The target is a DUF2807 domain-containing protein from Flavobacterium, possibly a single domain of it. Its binding site spans a series of strands and loops rich in serine and glycine, with a few lysines among them. The starting binder was a helical minibinder of 73 residues. All structures here, and all gains, losses and neutral effects, are computational estimates rather than measurements.

Target sequence: MKKLLFICVLFLAGFTANAQSASKLEGNGKIVSQTRNTSDYDAIKISGSFDVDLVAGKEGKIALKGEENLLASVKVEVEGNTLKIYMQKNTSIRTSNGQKIEVTIPIEKITDLNLSGSGNIRSKDAIKNESFSAKLSGSGNFNLNLDTNSFQLNVSGSGNANVKGKADNFNSKLSGSGDIDAVNLNAKKVEATVSGSGNSRVTSTESITARVSGSGKIKYAGNPEKRDVKVSGSGNISKA

Starting binder: SYPIFSDIGELQAFLEKLIEEGNSYGINEFLYDNFQDNEDVMARLIKIEKLYDAGDISFDEMVAMLRQVVKEQ

The predicted pose of the binder on its target:
Amino acid sequence: MKKLLFICVLFLAGFTANAQSASKLEGNGKIVSQTRNTSDYDAIKISGSFDVDLVAGKEGKIALKGEENLLASVKVEVEGNTLKIYMQKNTSIRTSNGQKIEVTIPIEKITDLNLSGSGNIRSKDAIKNESFSAKLSGSGNFNLNLDTNSFQLNVSGSGNANVKGKADNFNSKLSGSGDIDAVNLNAKKVEATVSGSGNSRVTSTESITARVSGSGKIKYAGNPEKRDVKVSGSGNISKA
Amino acid sequence: SYPIFSDIGELQAFLEKLIEEGNSYGINEFLYDNFQDNEDVMARLIKIEKLYDAGDISFDEMVAMLRQVVKEQ
């Protein structure tokens, strides 16, 4: 009887070893600036609540500004050709007094930009490439200036994307309750999809294919000769 | 980027793989991609993400809440 009870206790006790599963850090209020050196990159992935500025310039010197103890948990790595900026594994942070972790990323030519979480990404200069893809997952925000031939924008969640400039071929997909404002993105051929309750505004000069599924809306500006629009649900597709 | 599953059991198995890796970016992107057409689930996922990003919950607490959301599907 004692040996059976001892075995049962050992099995139960063995499953709860969770000493290093999570870390919660509060900002110490001491604002510092750091530079992280990397190789070149043509894709960028940001995870968390960072405020990011993309600037035209030579790649490989990433500027961070924020509370000193929190910056120690920020990871900046290039894996393959992708720059990754995220919080150390199993770490949760809280900044003090409305502080934010600010990141400045020089770019030459990037093909992909991914934001996951509640952060913000701004491009101070136009992002120039033949093709460019931006994905926003969560509640964060994009504010982008583009000069591309082909642009893919995917927004999933409650975040907002504001994009401007030009993109001859523009594919816009919004899933959830967020917003896409691309009225100042000059595009020739547009494919726009909204699934859920969110809203998209686009401009098209040659053709638009627009789809709404749910209660959301698409408004399109311009005078495209070719229009292919379909609504499934209580939403709306209309000319602005 | 992440696979889309129609079978909830396969989705749960892949979620557990991402949790073991400990990268919240991959977990959130995967779940958003798989549930993007379900507005109720998306709203719940976003609430959990906001709590985690604000530092209100730990990684383990976030994972427990995400598992529950998926389990209810």

In the starting model, binder helix 2 lay against the target's strands, with Y25 on target K45, S47 and S116, and both E29 and D33 forming salt bridges to target K135. Helix 3 ran along the glycine-serine loops, presenting E39, M42, I46, E49 and D53. The binder's stretch from Y52 to F59 met target N90 to R94 and K24.

## Round 1: position 25

The Y25F mutation boosted predicted affinity for the target and became the current lead. This helix 2 ring kept its contacts with target K45, S47 and S116 and added target I46, while binder K50 and A54 loosened their hold. Removing the hydroxyl may have let the ring sit more snugly on the strands.

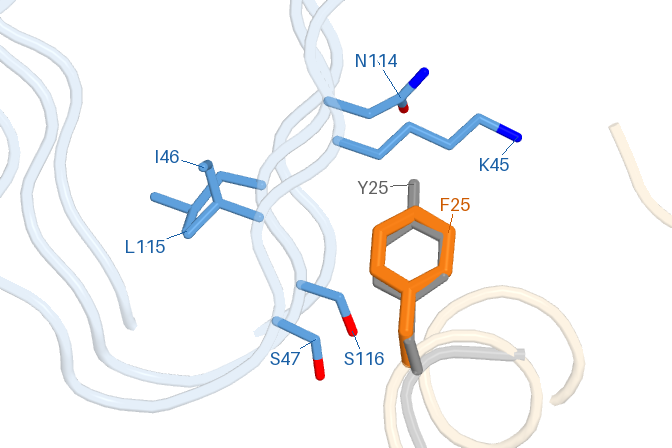
Y25F beside target K45, I46, S47 and S116, with the old side chain gray, the new one orange and target residues blue. These views use one predicted model apiece and draw its polar contacts as dashes; the discussion ignores those that don't recur across predictions.

## Round 2: positions 26 and 39

All told, G26D+E39I was predicted to bind much more weakly, and no reliable complex emerged. Binder G26, in helix 2, had made no steady contact, whereas E39, in helix 3, had hydrogen-bonded to the side chain and backbone of target S197. Isoleucine cannot make those bonds, but the paired edits left the cause open.

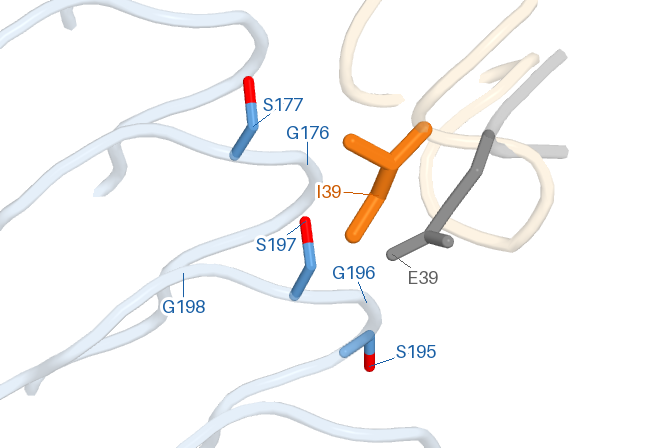
E39I overlaid on the earlier pose, near target G196 and S197.

## Round 3: position 53

The modelled interaction of the D53E variant lost a great deal of strength against the current lead, and its placement became uncertain. Binder D53, in helix 3, had hydrogen-bonded to both the backbone and side chain of target S118. Glutamate keeps the charge but reaches one carbon farther, which probably spoiled that geometry in this pose.

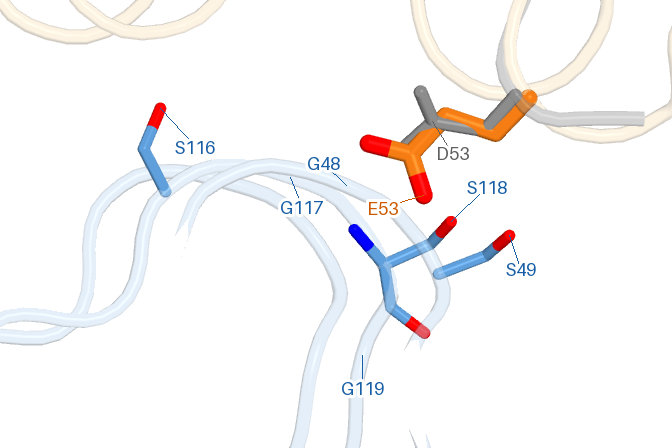
D53E overlaid on the earlier pose, near target G117 and S118.

## Round 4: positions 25, 39 and 53

Introduced into the current lead, F25Y+E39I+D53E produced a large loss in predicted binding. The edits restored the ring's hydroxyl while altering the helix 3 side chains that had bonded to target S197 and S118. Without a trustworthy pose, their contributions could not be separated.

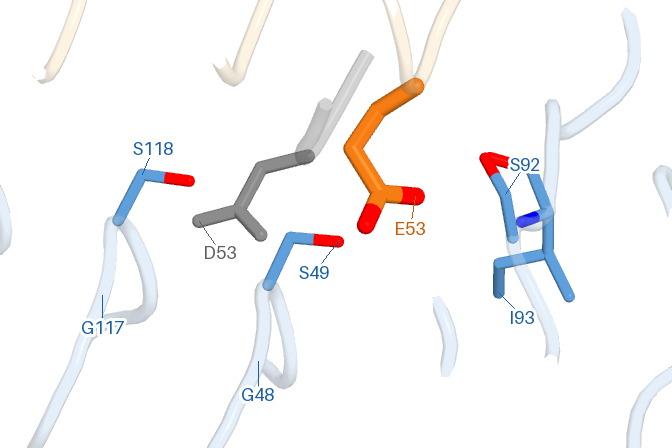
D53E overlaid on the earlier pose, with target S92, I93 and S118.

## Round 5: positions 26, 40 and 53

Per the model, G26D+D40E+D53E probably impaired recognition severely. No convincing complex formed. Neither G26 nor D40, in helix 3, had held a steady target contact, and D53E had already been costly alone, so little could be learned about the other two edits.

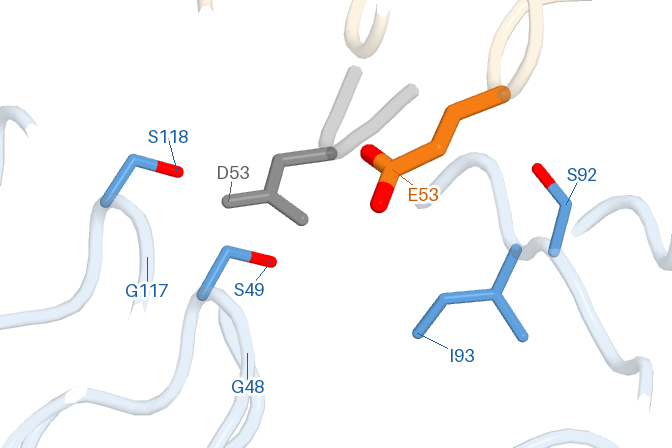
D53E on the earlier pose, among target G48, S49, G117 and S118.

## Round 6: positions 33 and 54

The D33Q+A54S mutations sharply compromised predicted affinity and left the docking unresolved. Binder D33 had formed a salt bridge with target K135, while A54, at the end of helix 3, only grazed target I93 and R94. Neutralizing the acid seemed the likelier cause, although neither edit was tested alone.

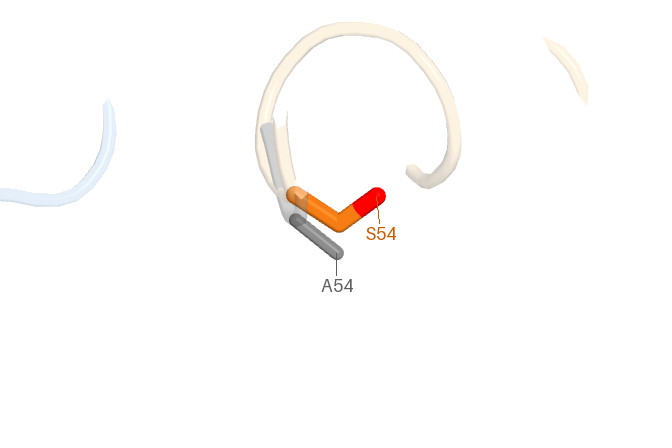
A54S, with no target residue close enough to be drawn.

## Round 7: positions 25 and 49

Taken together, F25Q+E49S gave far weaker modelled binding, with no dependable pose. Binder F25 had covered part of the strands, and E49 had lain over target G117 and G138 while hydrogen-bonding to target S139. Glutamine lacks the flat ring and serine lacks the reach, so either could have weakened the interface.

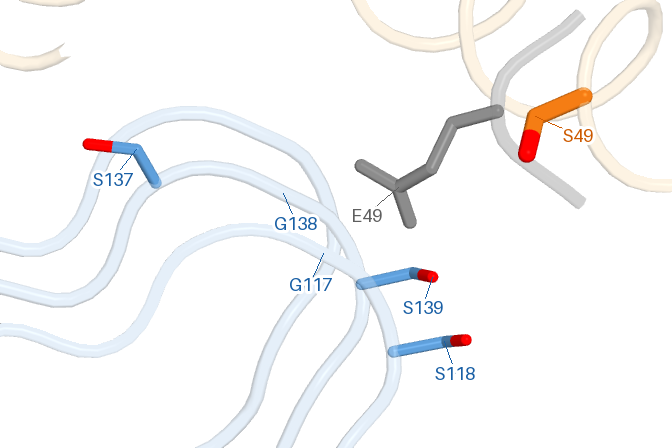
E49S overlaid on the earlier pose, near target G117, G138 and S139.

## Round 8: position 26

The predicted interaction of the G26D variant fell far below that of the current lead, and the binder could not be placed reliably. G26 had no steady contact to lose, but it sits between the interface residues F25 and E29, where a charged side chain may not fit. This edit alone could have accounted for round 2, leaving the effect of E39I unknown.

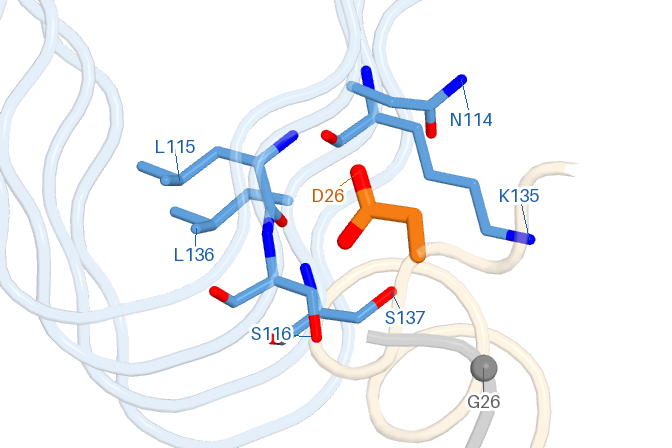
G26D overlaid on the earlier pose, near target N114, S116 and K135.

## Round 9: positions 49 and 53

Added to the current lead, E49D+D53V caused a large drop in computed binding, and no settled pose was found. These acids, a helical turn apart, had hydrogen-bonded to target S139 and S118, respectively. Aspartate may have been too short for the first bond, and valine's side chain could not make the second.

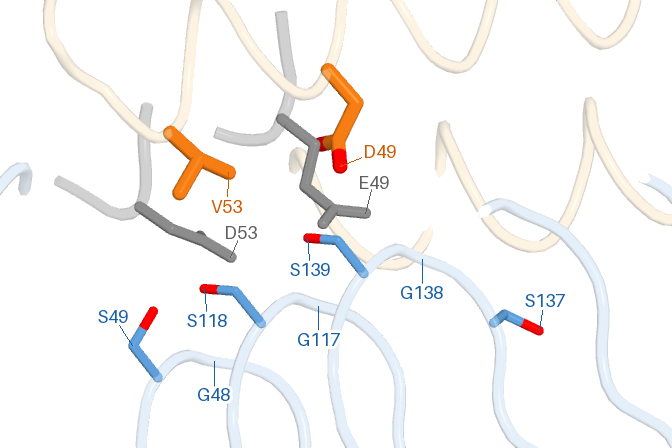
E49D and D53V near target G117, S118, G138 and S139.

## Round 10: positions 52 and 59

In the model, Y52G+F59K probably impaired recognition a great deal, although a pose survived. Binder Y52 had rested on target S92 and hydrogen-bonded there and to the backbone of target T91, and glycine kept none of this. In helix 4, F59 had lain against target N90, whereas lysine only brushed target M87, T91 and S92. A new hydrogen bond from binder N28 to target S116 did not compensate. Losing both rings may also have loosened the binder's own fold.

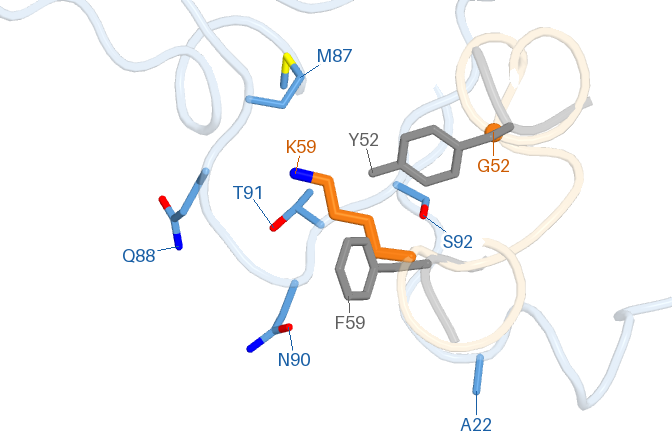
F59K and Y52G near target M87, N90, T91 and S92.

## Round 11: position 29

The E29V mutation heavily compromised predicted affinity, leaving no credible binding mode. Valine removed the salt bridge from helix 2 to target K135 and put a nonpolar group into a polar patch. As a single edit, it was good evidence that this acid mattered.

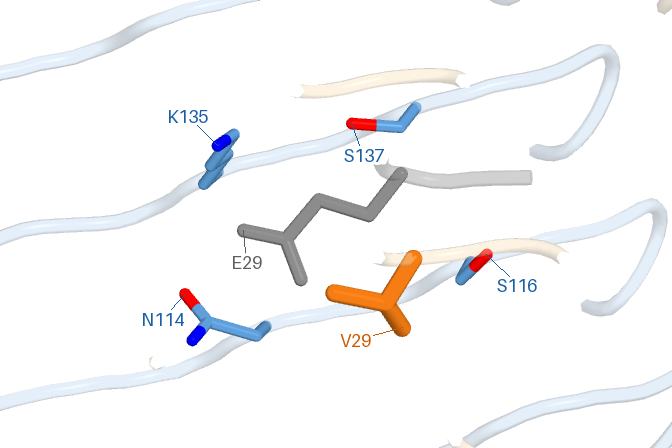
E29V near target N114, S116, K135 and S137.

## Round 12: positions 50 and 59

Overall, K50L+F59I was expected to bind far more weakly, and its docking was uncertain. Binder K50, in helix 3, had only skimmed target S139 and S158, while F59 had contacted target N90. Both variants lacking the F59 ring had now fared badly, though each carried a second edit.

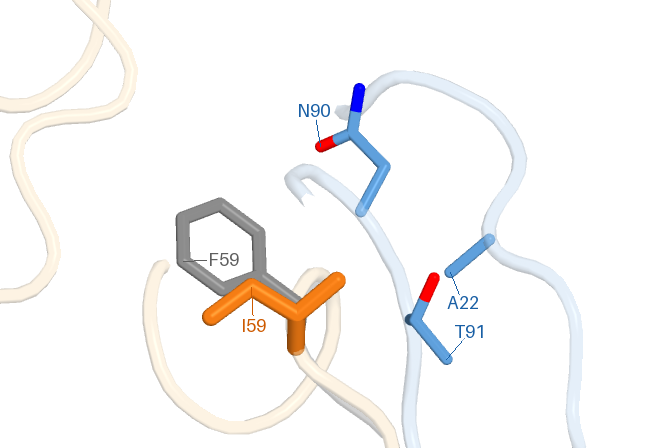
F59I near target A22, N90 and T91.

## Round 13: positions 29, 39 and 46

The computed interaction of E29D+E39S+I46Q lost much of the current lead's strength, with no well-defined complex. The edits shortened the acid that reached target K135, shortened the partner of target S197, and made I46 polar where it had covered target S139, G157 and S158. Any of these could have been responsible.

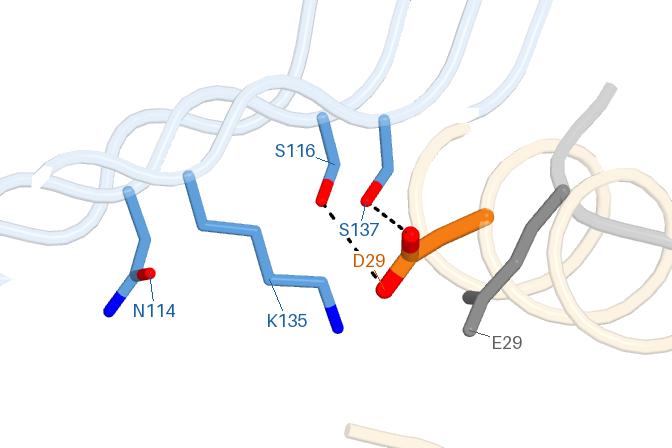
E29D near target N114, S116, K135 and S137.

## Round 14: positions 39 and 53

Introduced into the current lead, E39I+D53E produced a gain in predicted binding and was carried forward. The pose shifted. Binder I39 gave up the hydrogen bonds to target S197 and lay against target G196 and S213, while E53 bonded to target S139 instead of S118. On helix 2, F25 slid from target K45 and S47 toward G48 and G117, and E29 gained a hydrogen bond to target S116.

D53E had been very costly alone, so its effect depended on position 39. Plausibly, trading a directional polar anchor for a nonpolar contact let the binder settle where the longer acid fitted.

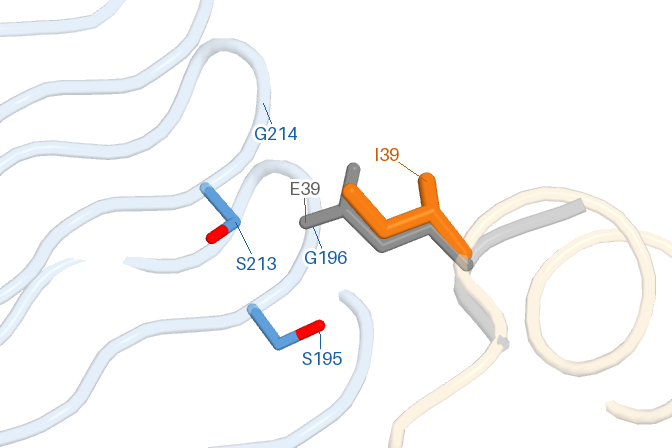
E39I near target G196 and S213, with the old binder laid onto the new pose.

## Round 15: positions 24, 25 and 40

Per the model, S24P+F25Y+D40E probably enhanced recognition, and it became the current lead. Binder Y25 kept the ring's contacts with target G48, S116 and G117 and regained target S47. Positions 24 and 40 made no steady contact before or after.

This design differed from the poorly performing round 4 variant only by S24P and D40E, so tyrosine alone could not take the credit. Proline near the start of helix 2 may have steadied the backbone, but the contacts did not explain the difference.

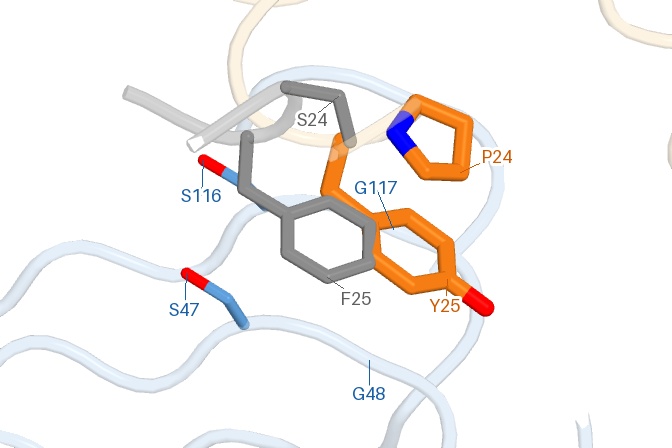
F25Y and S24P near target S47, G48, S116 and G117.

## Round 16: position 71

The K71R mutation spared predicted affinity, and the current lead stayed in place. Neither lysine nor arginine at this helix 4 position made a steady target contact, consistent with a neutral exchange of like charges.

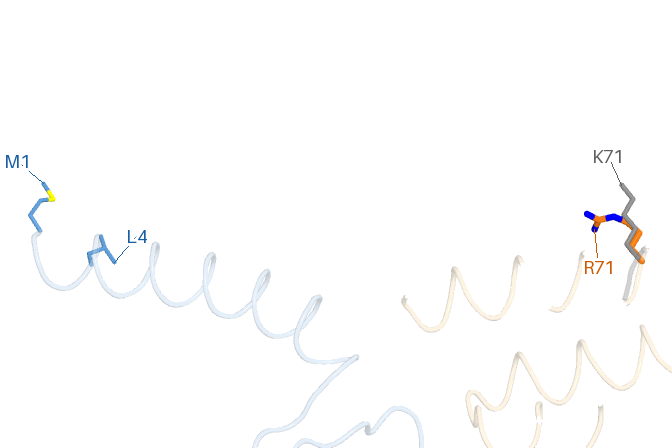
K71R with target M1 and L4.

## Round 17: positions 50 and 71

All told, K50Q+K71E bound no differently in the model and was not kept. Binder K50 had grazed target S158 and S177, and glutamine retained only the light touch on S158. Position 71 stayed out of contact even with its charge reversed, suggesting that neither lysine contributed much.

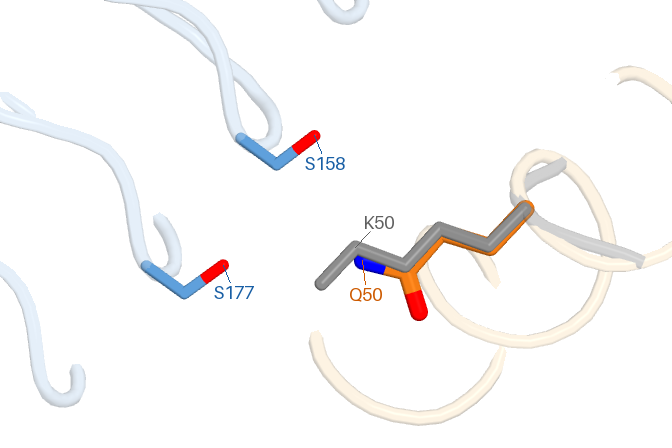
K50Q near target S158 and S177.

## Round 18: position 53

The predicted interaction of the E53I variant kept the strength of the current lead, which remained unchanged. By now binder E53 only brushed target S118, and isoleucine made similarly faint contact with target S118 and S139. A position that had been sensitive in the original pose had apparently become peripheral.

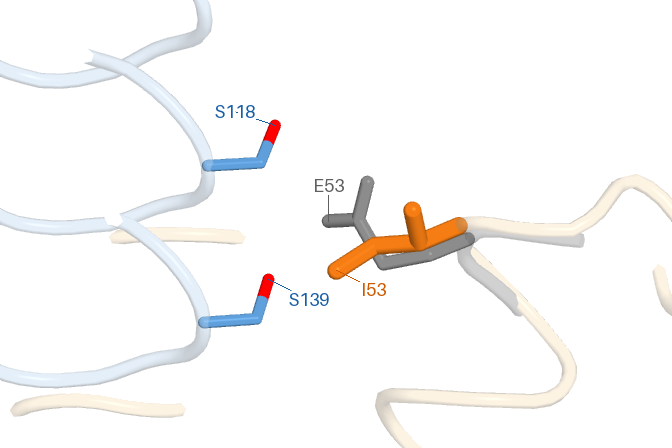
E53I near target S118 and S139.

## The final design

The best design overall came from round 15. It carried S24P+E39I+D40E+D53E relative to the start, with position 25 back to tyrosine. It was predicted to bind far better than the starting binder, through a confidently modelled interface.

Final binder: SYPIFSDIGELQAFLEKLIEEGNPYGINEFLYDNFQDNIEVMARLIKIEKLYEAGDISFDEMVAMLRQVVKEQ

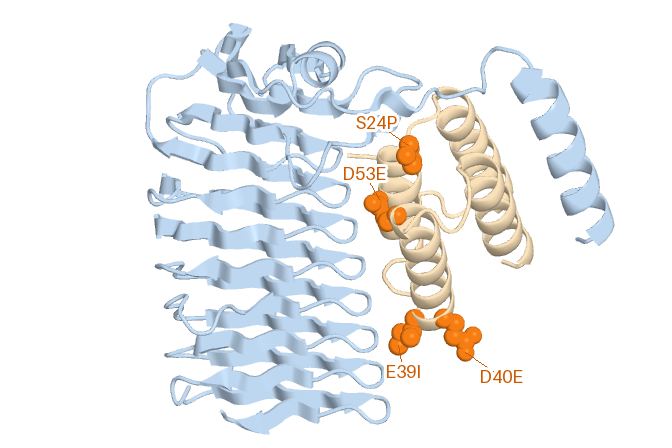
The final complex, with the target pale blue, the binder pale orange and side chains that differ from the start as orange spheres.

## What this target wants

The predictions favor acids facing the target's lysines. In the final model, binder E29 formed salt bridges with target K45 and K135 and hydrogen bonds with target N114 and S116. Binder D33 also paired with target K135, while D37 and Q36 engaged target K173. The evidence was firmest for E29, where valine alone caused a large predicted loss.

They also favor rings and nonpolar side chains over the serines and glycines, whose small size lets a helix come close. Position 25 suited an aromatic, with the choice of phenylalanine or tyrosine depending on context, and Y32 covered target S137, S156 and G157. Along helix 3, I39, M42 and I46 lay across target S156, G157, S175, G176, G196 and S213, with E49 against target G138. Most of these roles rest on modelled contacts rather than isolated edits.

The predictions argue against aspartate at binder position 26 and against removing the acid at 29. Less certainly, since those edits came in combinations, they discourage neutralizing D33, shortening E49, making I46 polar or stripping the rings from Y52 and F59. Positions 50, 53 and 71 tolerated the changes tried in the final pose. Positions 39 and 53 are best judged together, because an edit that was costly in one pose became part of a predicted gain once the binder shifted.